Student: The target is a STAS/SEC14 domain-containing protein from Lewinella, and this sequence may be one domain of it: MVHITEEPGTNILYTTAVGELDHDDYDRLLPVAQKIIQREGDIRWYFEMEDFDGWTAGTAWRDLKFDVRHLGDFEKVAVVGQKEWMEWATAFMKPFAEDTVKYFTLEQQADAREWVRA
The starting design is a 67-residue, three-helix minibinder: QMSLSEKIRANSPALSRFGLFVAFRAHKNGLSPEEAVEEIAEEFRGLEDDDFDFEEFLEIFKEALKQ

In silico complex, binder last:
């Protein structure tokens, strides 16, 4: 299940993933992201994982293909997840954490929202 | 003409996305990062089409992890 909210007048997309992300979720999500990129030229994406059960192989593949198809179109990406694995993931993800992508725990939601809005 | 590898290296969100898949799989299934990478890669090879060279992407990802 994915909850999708656009911030009016901006290139910001808020998504919250709950449970497993399926193809119906991506059928709703990717056109919204594509439209923002087409309209604004780039996108700021807040991606929150809450009680998250992961991706199917198919949905993970669609997600990766979208990112590769849109190389250079991401201005800021906030990844927000449960503390138990995000602390480990942040250390593992350090080579990929640059000015464009930042990792937050669920307790840091406000910091993540502030960063994407800045 | 910028190659796919040059484009991927210049765009950390794609690498971060794949890394997130790996981290979540490793956490959920109690795998090492290397085991999780190979599990996901095998699944992706079963789905791969001609949109981009996944094996080239995977090589770049593995290089980045060794830094």
């Amino acid at each position: 299940m994915v909850h999708i909210t656009e911030e009016p007048g901006t290139n910001i997309l808020y998504t919250t993933a709950v449970g497993e992300l399926d193809h119906d979720d991506y059928d709703r999500l990717l056109p919204v992201a594509q439209k923002i990129i087409q309209r604004e030229g780039d996108i700021r994406w807040y991606f929150e994982m809450e009680d998250f059960d992961g991706w199917t192989a198919g949905t993970a593949w669609r997600d990766l293909k979208f990112d590769v198809r849109h190389l250079g179109d991401f201005e800021k990406v906030a990844v927000v997840g449960q503390k138990e694995w995000m602390e480990w993931a942040t250390a593992f993800m350090k080579p990929f954490a640059e000015d464009t992508v930042k990792y937050f725990t669920l307790e840091q939601q406000a910091d993540a929202r502030e960063w994407v809005r800045a | 003409q910028m190659s796919l590898s040059e484009k991927i290296r210049a765009n950390s969100p794609a690498l971060s996305r794949f890394g997130l898949f790996v981290a979540f799989r490793a956490h959920k299934n109690g795998l090492s990062p290397e085991e999780a990478v190979e599990e996901i890669a095998e699944e992706f090879r079963g789905l791969e089409d001609d949109d981009f060279d996944f094996e080239e992407f995977l090589e770049i990802f593995k290089e980045a992890l060794k830094q």
What kind of surface does it have to hold?

Tutor: A broad, greasy one. The target's helices supply W61, L64, W88 and F92, and its loops add F52, W55, W85 and F96. Charge interrupts the grease: D63 and D67 are acidic, K65 is basic. Binder helix 1 makes most of the contacts, with helices 2 and 3 covering W61, L64 and F92. The structures are models, and every effect on binding described here comes from a computed score of the interface, not from an experiment.

Student: Round one is H27K+P33W, on helices 1 and 2. Does it weaken binding?

Tutor: No, predicted binding looks unaffected, so the incumbent stays. H27 rests on target W85; K27 touches W85 and W88. At 33, proline and tryptophan both sit against W88 and F92. Largely unchanged neighbors may be why little shifts.

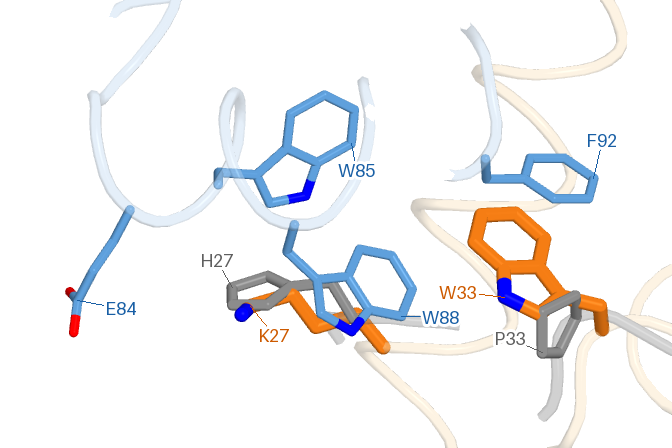
H27K+P33W beside target residues E84, W85, W88 and F92, with old side chains gray, new ones orange and the target blue. These views use one predicted model apiece and draw its polar contacts as dashes; the description keeps to bonds found in a majority of the models.

Student: Next, L20R+F44Q, on helices 1 and 2. It would impair recognition of the target. True?

Tutor: True, predicted recognition is far worse, and the incumbent stays. L20 nestles among target M49, W55, V79 and W85, while F44 covers A60, W61 and L64. The model can't place either new side chain confidently, so their contacts can't be read. Probably a charged arginine and a polar glutamine suit such greasy surroundings poorly.

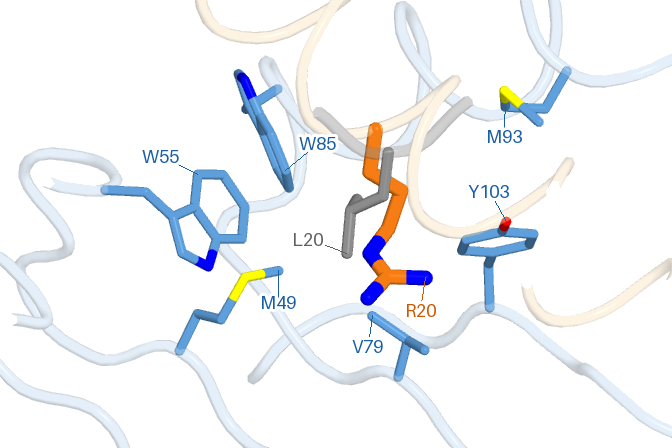
L20R near target residues M49, W55, V79, W85, M93 and Y103.

Student: Round three is A14V+F24V, both on helix 1. Any binding penalty?

Tutor: None predicted, and no bonus either; the incumbent stays. V14 keeps A14's contact with target D67 and adds L71. F24 spans F52, D53, G54, W55 and W85, of which V24 keeps only the two tryptophans. Valine is smaller but still nonpolar, which may preserve enough of the packing.

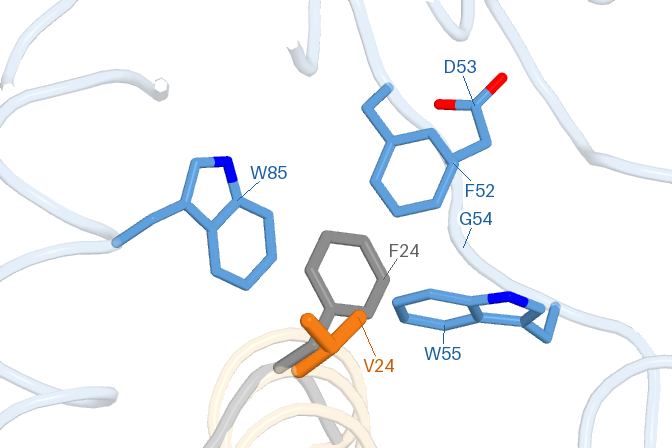
F24V near target residues F52, D53, G54, W55 and W85.

Student: Then F21P+E43R+E48D, on helix 1, helix 2 and the loop after it. Would this variant bind weaker than the incumbent, or stronger?

Tutor: Probably neither; the two are predicted to be roughly equal, and the incumbent stays. P21 holds on to target W55 and A60 but loses D63. R43 still meets A57, and D48 still meets W61. Proline usually disturbs a helix, and the contacts don't explain why it is tolerated here.

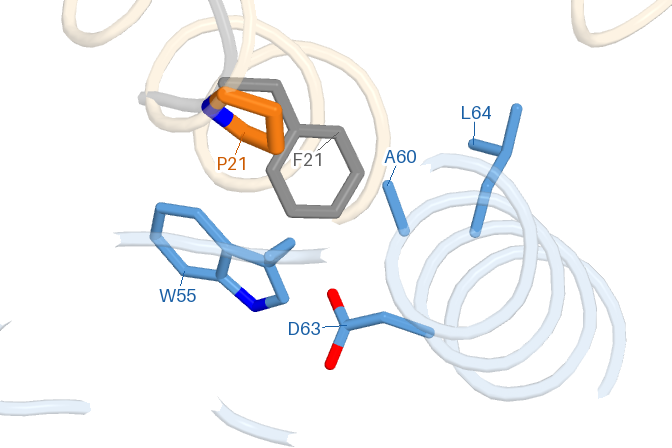
F21P near target residues W55, A60, D63 and L64.

Student: Round five is A10L+A23S, on helix 1. True or false: it makes the binder a weaker one?

Tutor: False; it is predicted to bind better, and both swaps carry forward. A10 has no steady target contact, whereas L10 reaches L71. S23 keeps A23's contacts with W88 and A89, but trades F92 for W85. Leucine's larger nonpolar side chain may help, though the round can't separate the two swaps.

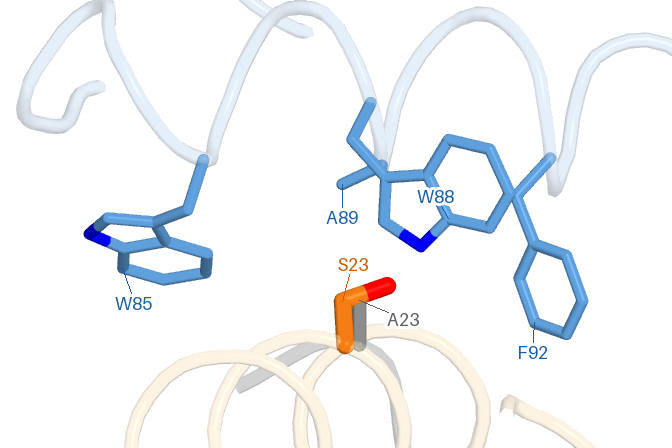
A23S near target residues W85, W88, A89 and F92.

Student: On that new incumbent, take P13Y+S23A+L65Q, the last on helix 3. Does it weaken binding?

Tutor: No, predicted binding barely moves, so the incumbent keeps P13, S23 and L65. P13 meets only target F74; Y13 meets D67, F74, V77 and V101. A23 keeps W88 and gains F92, but gives up W85 and A89. Q65 replaces packing against F92 with a side-chain H-bond to that residue's backbone. The contacts don't show why tyrosine's wider reach brings no net gain.

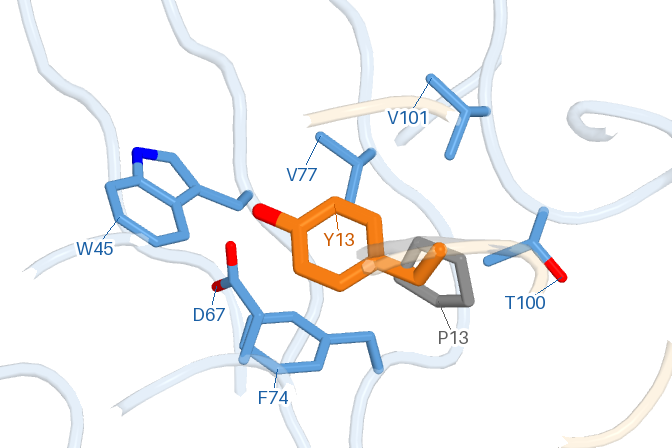
P13Y near target residues W45, D67, F74, V77, T100 and V101.

Student: Now S12G+P13Y+E48G: two neighbors on helix 1 and one loop residue. It would impair recognition. True?

Tutor: Not true; recognition is predicted to improve, and all three swaps carry forward. The S12 side chain H-bonds to the backbone of target F96, which G12 hardly touches. E48 rests on W61, and G48 has no steady contact. Y13 again reaches D67, F74, V77 and V101, now with an H-bond to D67. A ring with a polar hydroxyl plausibly suits that mixed patch, but the round doesn't isolate its effect.

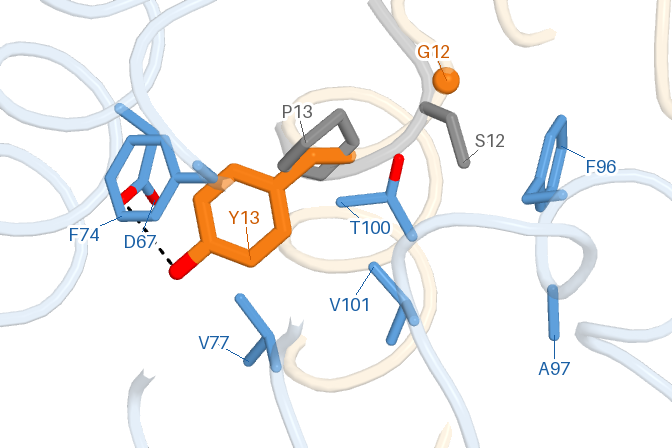
P13Y+S12G near target residues D67, F74, V77, F96, A97, T100 and V101.

Student: Round eight is Y13Q+L20S+F44N. Any binding penalty?

Tutor: Yes, a large one is predicted, and the incumbent stays. Q13 keeps target F74, adds L71 and H-bonds to D67's backbone, but loses V77 and V101. L20 packs against M49, W55, V79, W85 and M93; S20 meets only Y103. N44 keeps W61 and H-bonds to G58's backbone, but loses F44's contacts with A60 and L64. Small or polar side chains probably can't replace that much nonpolar contact.

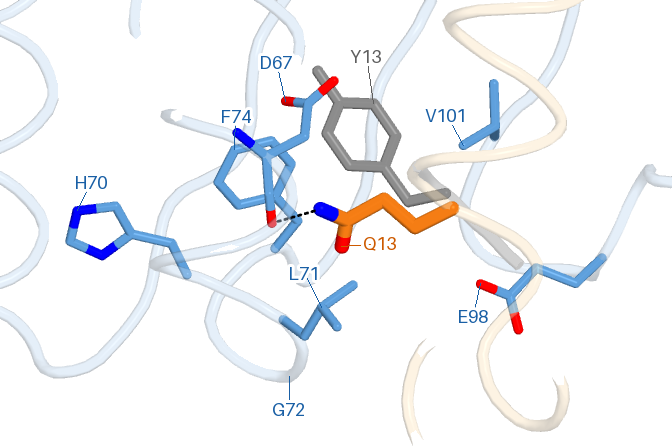
Y13Q near target residues D67, H70, L71, G72, F74, E98 and V101.

Student: Then S23A+A26M+L65Q, on helix 1 and helix 3. Weaker than the incumbent, or stronger?

Tutor: Stronger, by prediction, and all three carry forward, which returns position 23 to alanine. A23 keeps target W88 and A89 and adds W85. A26 has no steady contact, while M26 reaches W88. Q65 keeps F92 but loses F96. Methionine's long nonpolar side chain plausibly suits a tryptophan, though it shares this round with two other swaps.

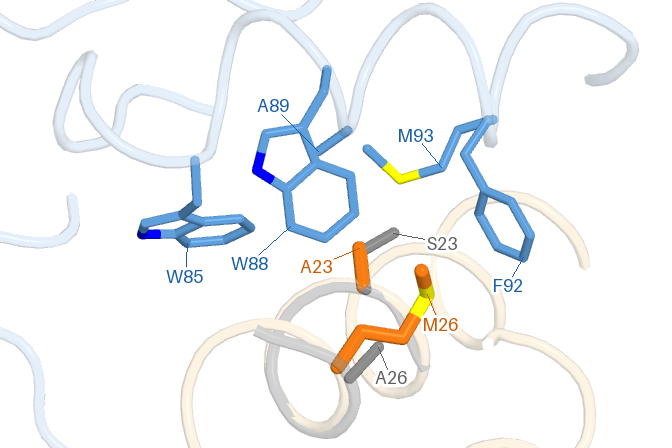
S23A+A26M near target residues W85, W88, A89, F92 and M93.

Student: Next is R17Y+A23S, on helix 1. True or false: it makes the binder weaker?

Tutor: True, it is predicted to be far weaker, so the incumbent stays. R17 forms salt bridges with target D63 and D67 and touches W45. Y17 instead packs around W55, A60, D63 and L64, with H-bonds to W55 and to A60's backbone. S23 keeps W88 and A89 but loses W85. The likely problem is that tyrosine lacks the positive charge to answer two acids.

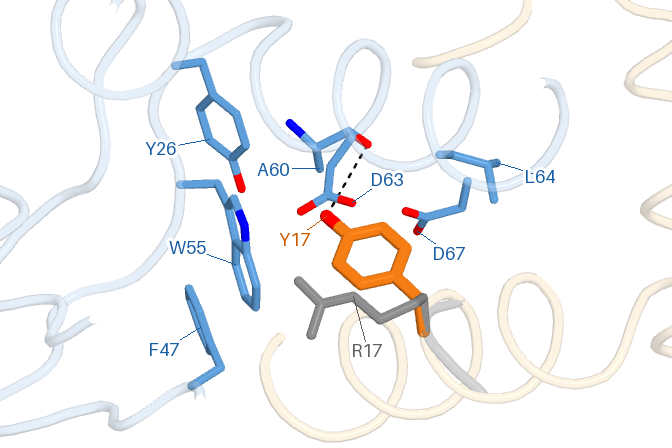
R17Y near target residues Y26, F47, W55, A60, D63, L64 and D67.

Student: What about R17H+G19K, again on helix 1? Does it weaken binding?

Tutor: Yes, by a wide margin in the predictions; the incumbent stays. H17 H-bonds to target D63 and D67, but the salt bridges and the W45 contact are gone. G19 barely grazes F92 and M93, whereas K19 packs on A89, M93 and F96 and H-bonds to the backbones of A89, M93 and K94. Histidine, often uncharged, is probably a poorer partner for the acids, and K19's added contacts don't rescue the pair.

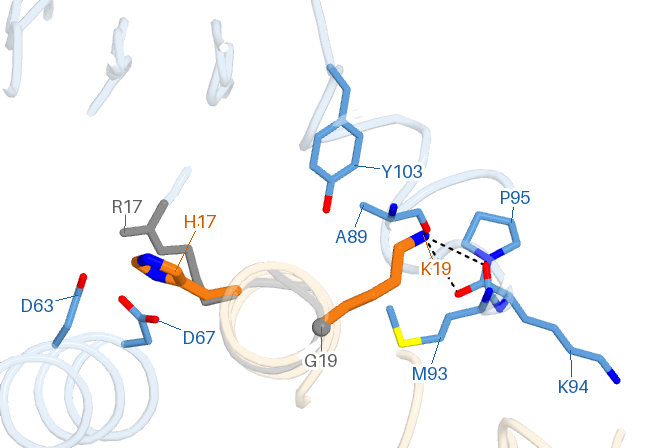
R17H+G19K near target residues D63, D67, A89, M93, K94, P95 and Y103.

Student: Round twelve is L10M+F52T+F57Y, on helix 1, the second loop and helix 3. It would impair recognition. True?

Tutor: True, predicted recognition is far worse, and the incumbent stays. L10 and M10 both only graze target L71. F52 covers W61, L64 and V68, but T52 keeps W61 alone. At 57, tyrosine exchanges L64 for V68. Threonine is small and has no ring, which may leave the greasy patch undercovered.

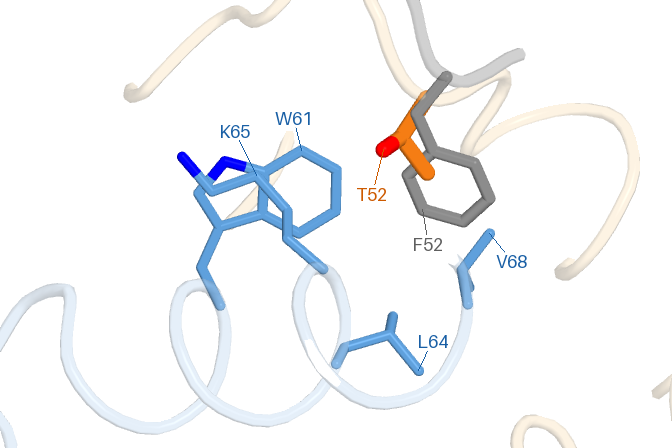
F52T near target residues W61, L64, K65 and V68.

Student: Now Y13W+F21M, on helix 1. Any binding penalty?

Tutor: Yes, a large one is predicted, and the incumbent stays. Yet W13 keeps every contact of Y13, including the H-bond to target D67, and adds V79. M21 keeps W55 and A60 but loses D63. These contacts don't account for so big a drop.

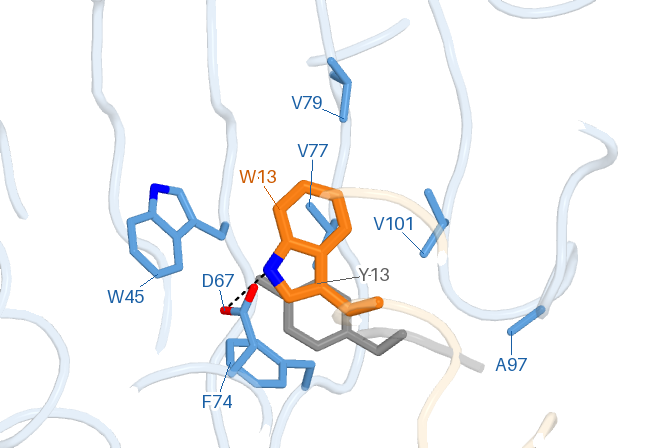
Y13W near target residues W45, D67, F74, V77, V79, A97 and V101.

Student: And A14D+R17Q+F24I, also on helix 1: weaker than the incumbent, or stronger?

Tutor: Weaker, and by a lot, in the predictions; the incumbent stays. A14 lightly touches target L64, D67, V68 and L71, R17 bridges D63 and D67, and F24 spans F52 through W55 plus W85. None of the three replacements is placed confidently. Removing a positive charge and adding a negative one near the acids probably causes repulsion.

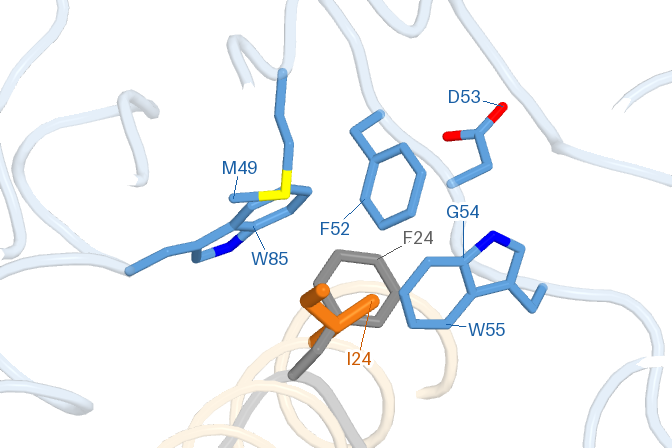
F24I near target residues M49, F52, D53, G54, W55 and W85.

Student: Round fifteen is K28N+F52Y+F61L, on helix 1, the loop and helix 3. True or false: it makes the binder weaker?

Tutor: True, it is predicted to be far weaker, so the incumbent stays. K28's side chain H-bonds to the backbone of target D53; N28 makes no steady contact, perhaps because it is shorter. Y52 keeps W61 and V68 but loses L64, while L61 keeps both F92 and F96. Which swap costs most is unresolved.

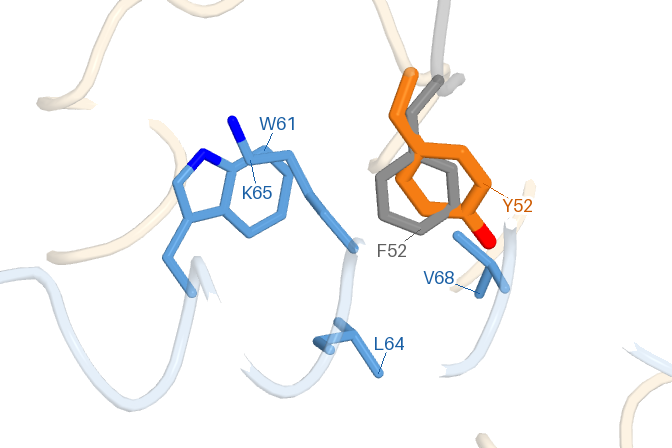
F52Y near target residues W61, L64, K65 and V68.

Student: Then L10M+R17H+F24Q, all on helix 1. Does it weaken binding?

Tutor: Yes, far weaker binding is predicted, and the incumbent stays. M10 grazes target L71 just as L10 does. H17 again H-bonds to D63 and D67 without salt bridges or W45. Q24 H-bonds to D53's backbone and keeps G54, W55 and W85, but loses F52. The lost charge at 17 is a plausible cause, not an isolated one.

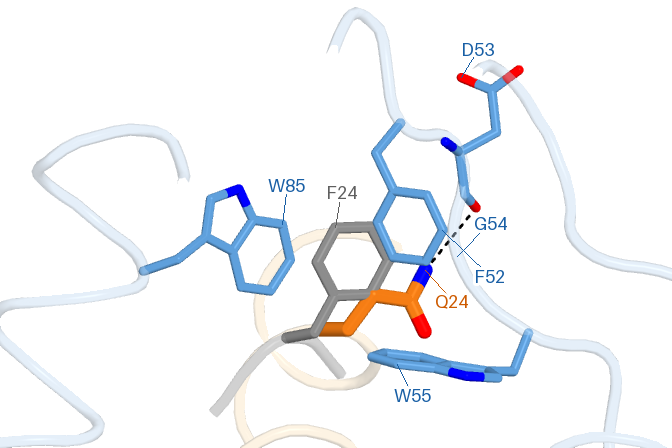
F24Q near target residues F52, D53, G54, W55 and W85.

Student: So which design ends up best?

Tutor: The incumbent set in round nine, predicted to bind far better than the start. It carries A10L+S12G+P13Y+A26M+E48G+L65Q: QMSLSEKIRLNGYALSRFGLFVAFRMHKNGLSPEEAVEEIAEEFRGLGDDDFDFEEFLEIFKEAQKQ

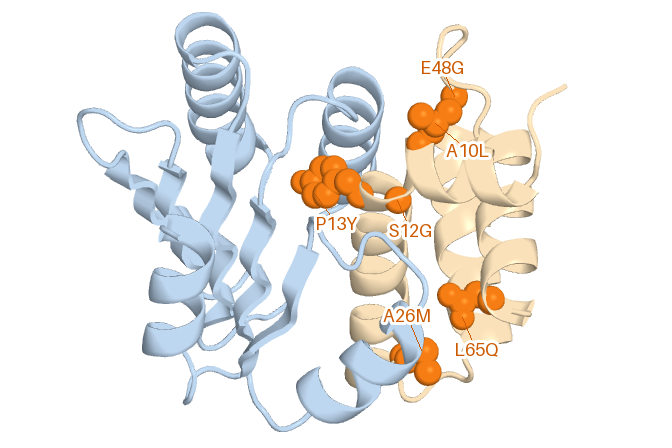
The whole final complex, with the target pale blue, the binder pale orange and the side chains that differ from the start shown as orange spheres.

Student: What does this target want from a binder, then?

Tutor: The predictions favor a greasy helix 1 with one well-placed positive charge. Keep arginine at 17, facing D63 and D67: tyrosine, histidine and glutamine all appear only in far weaker variants, though always beside other swaps. Keep large nonpolar side chains at 20 and 44; polar replacements there fail badly, but always as a pair, so their shares are unknown. Position 24 tolerates valine in one round, while isoleucine and glutamine occur only in poor combinations, so phenylalanine is the safer choice.

Tyrosine at 13 and methionine at 26 both sit in improved designs, with their individual effects unproven. Phenylalanine at 52 and lysine at 28 also look worth keeping, with the same doubt. Position 21 is less clear, since proline passes in one combination and methionine fails in another. Position 23 leaves alanine against serine open.

Above all, avoid polar groups where the target is greasy and negative charge near its acids. And don't simply count contacts: K19 and W13 both add some, in variants predicted to bind far worse.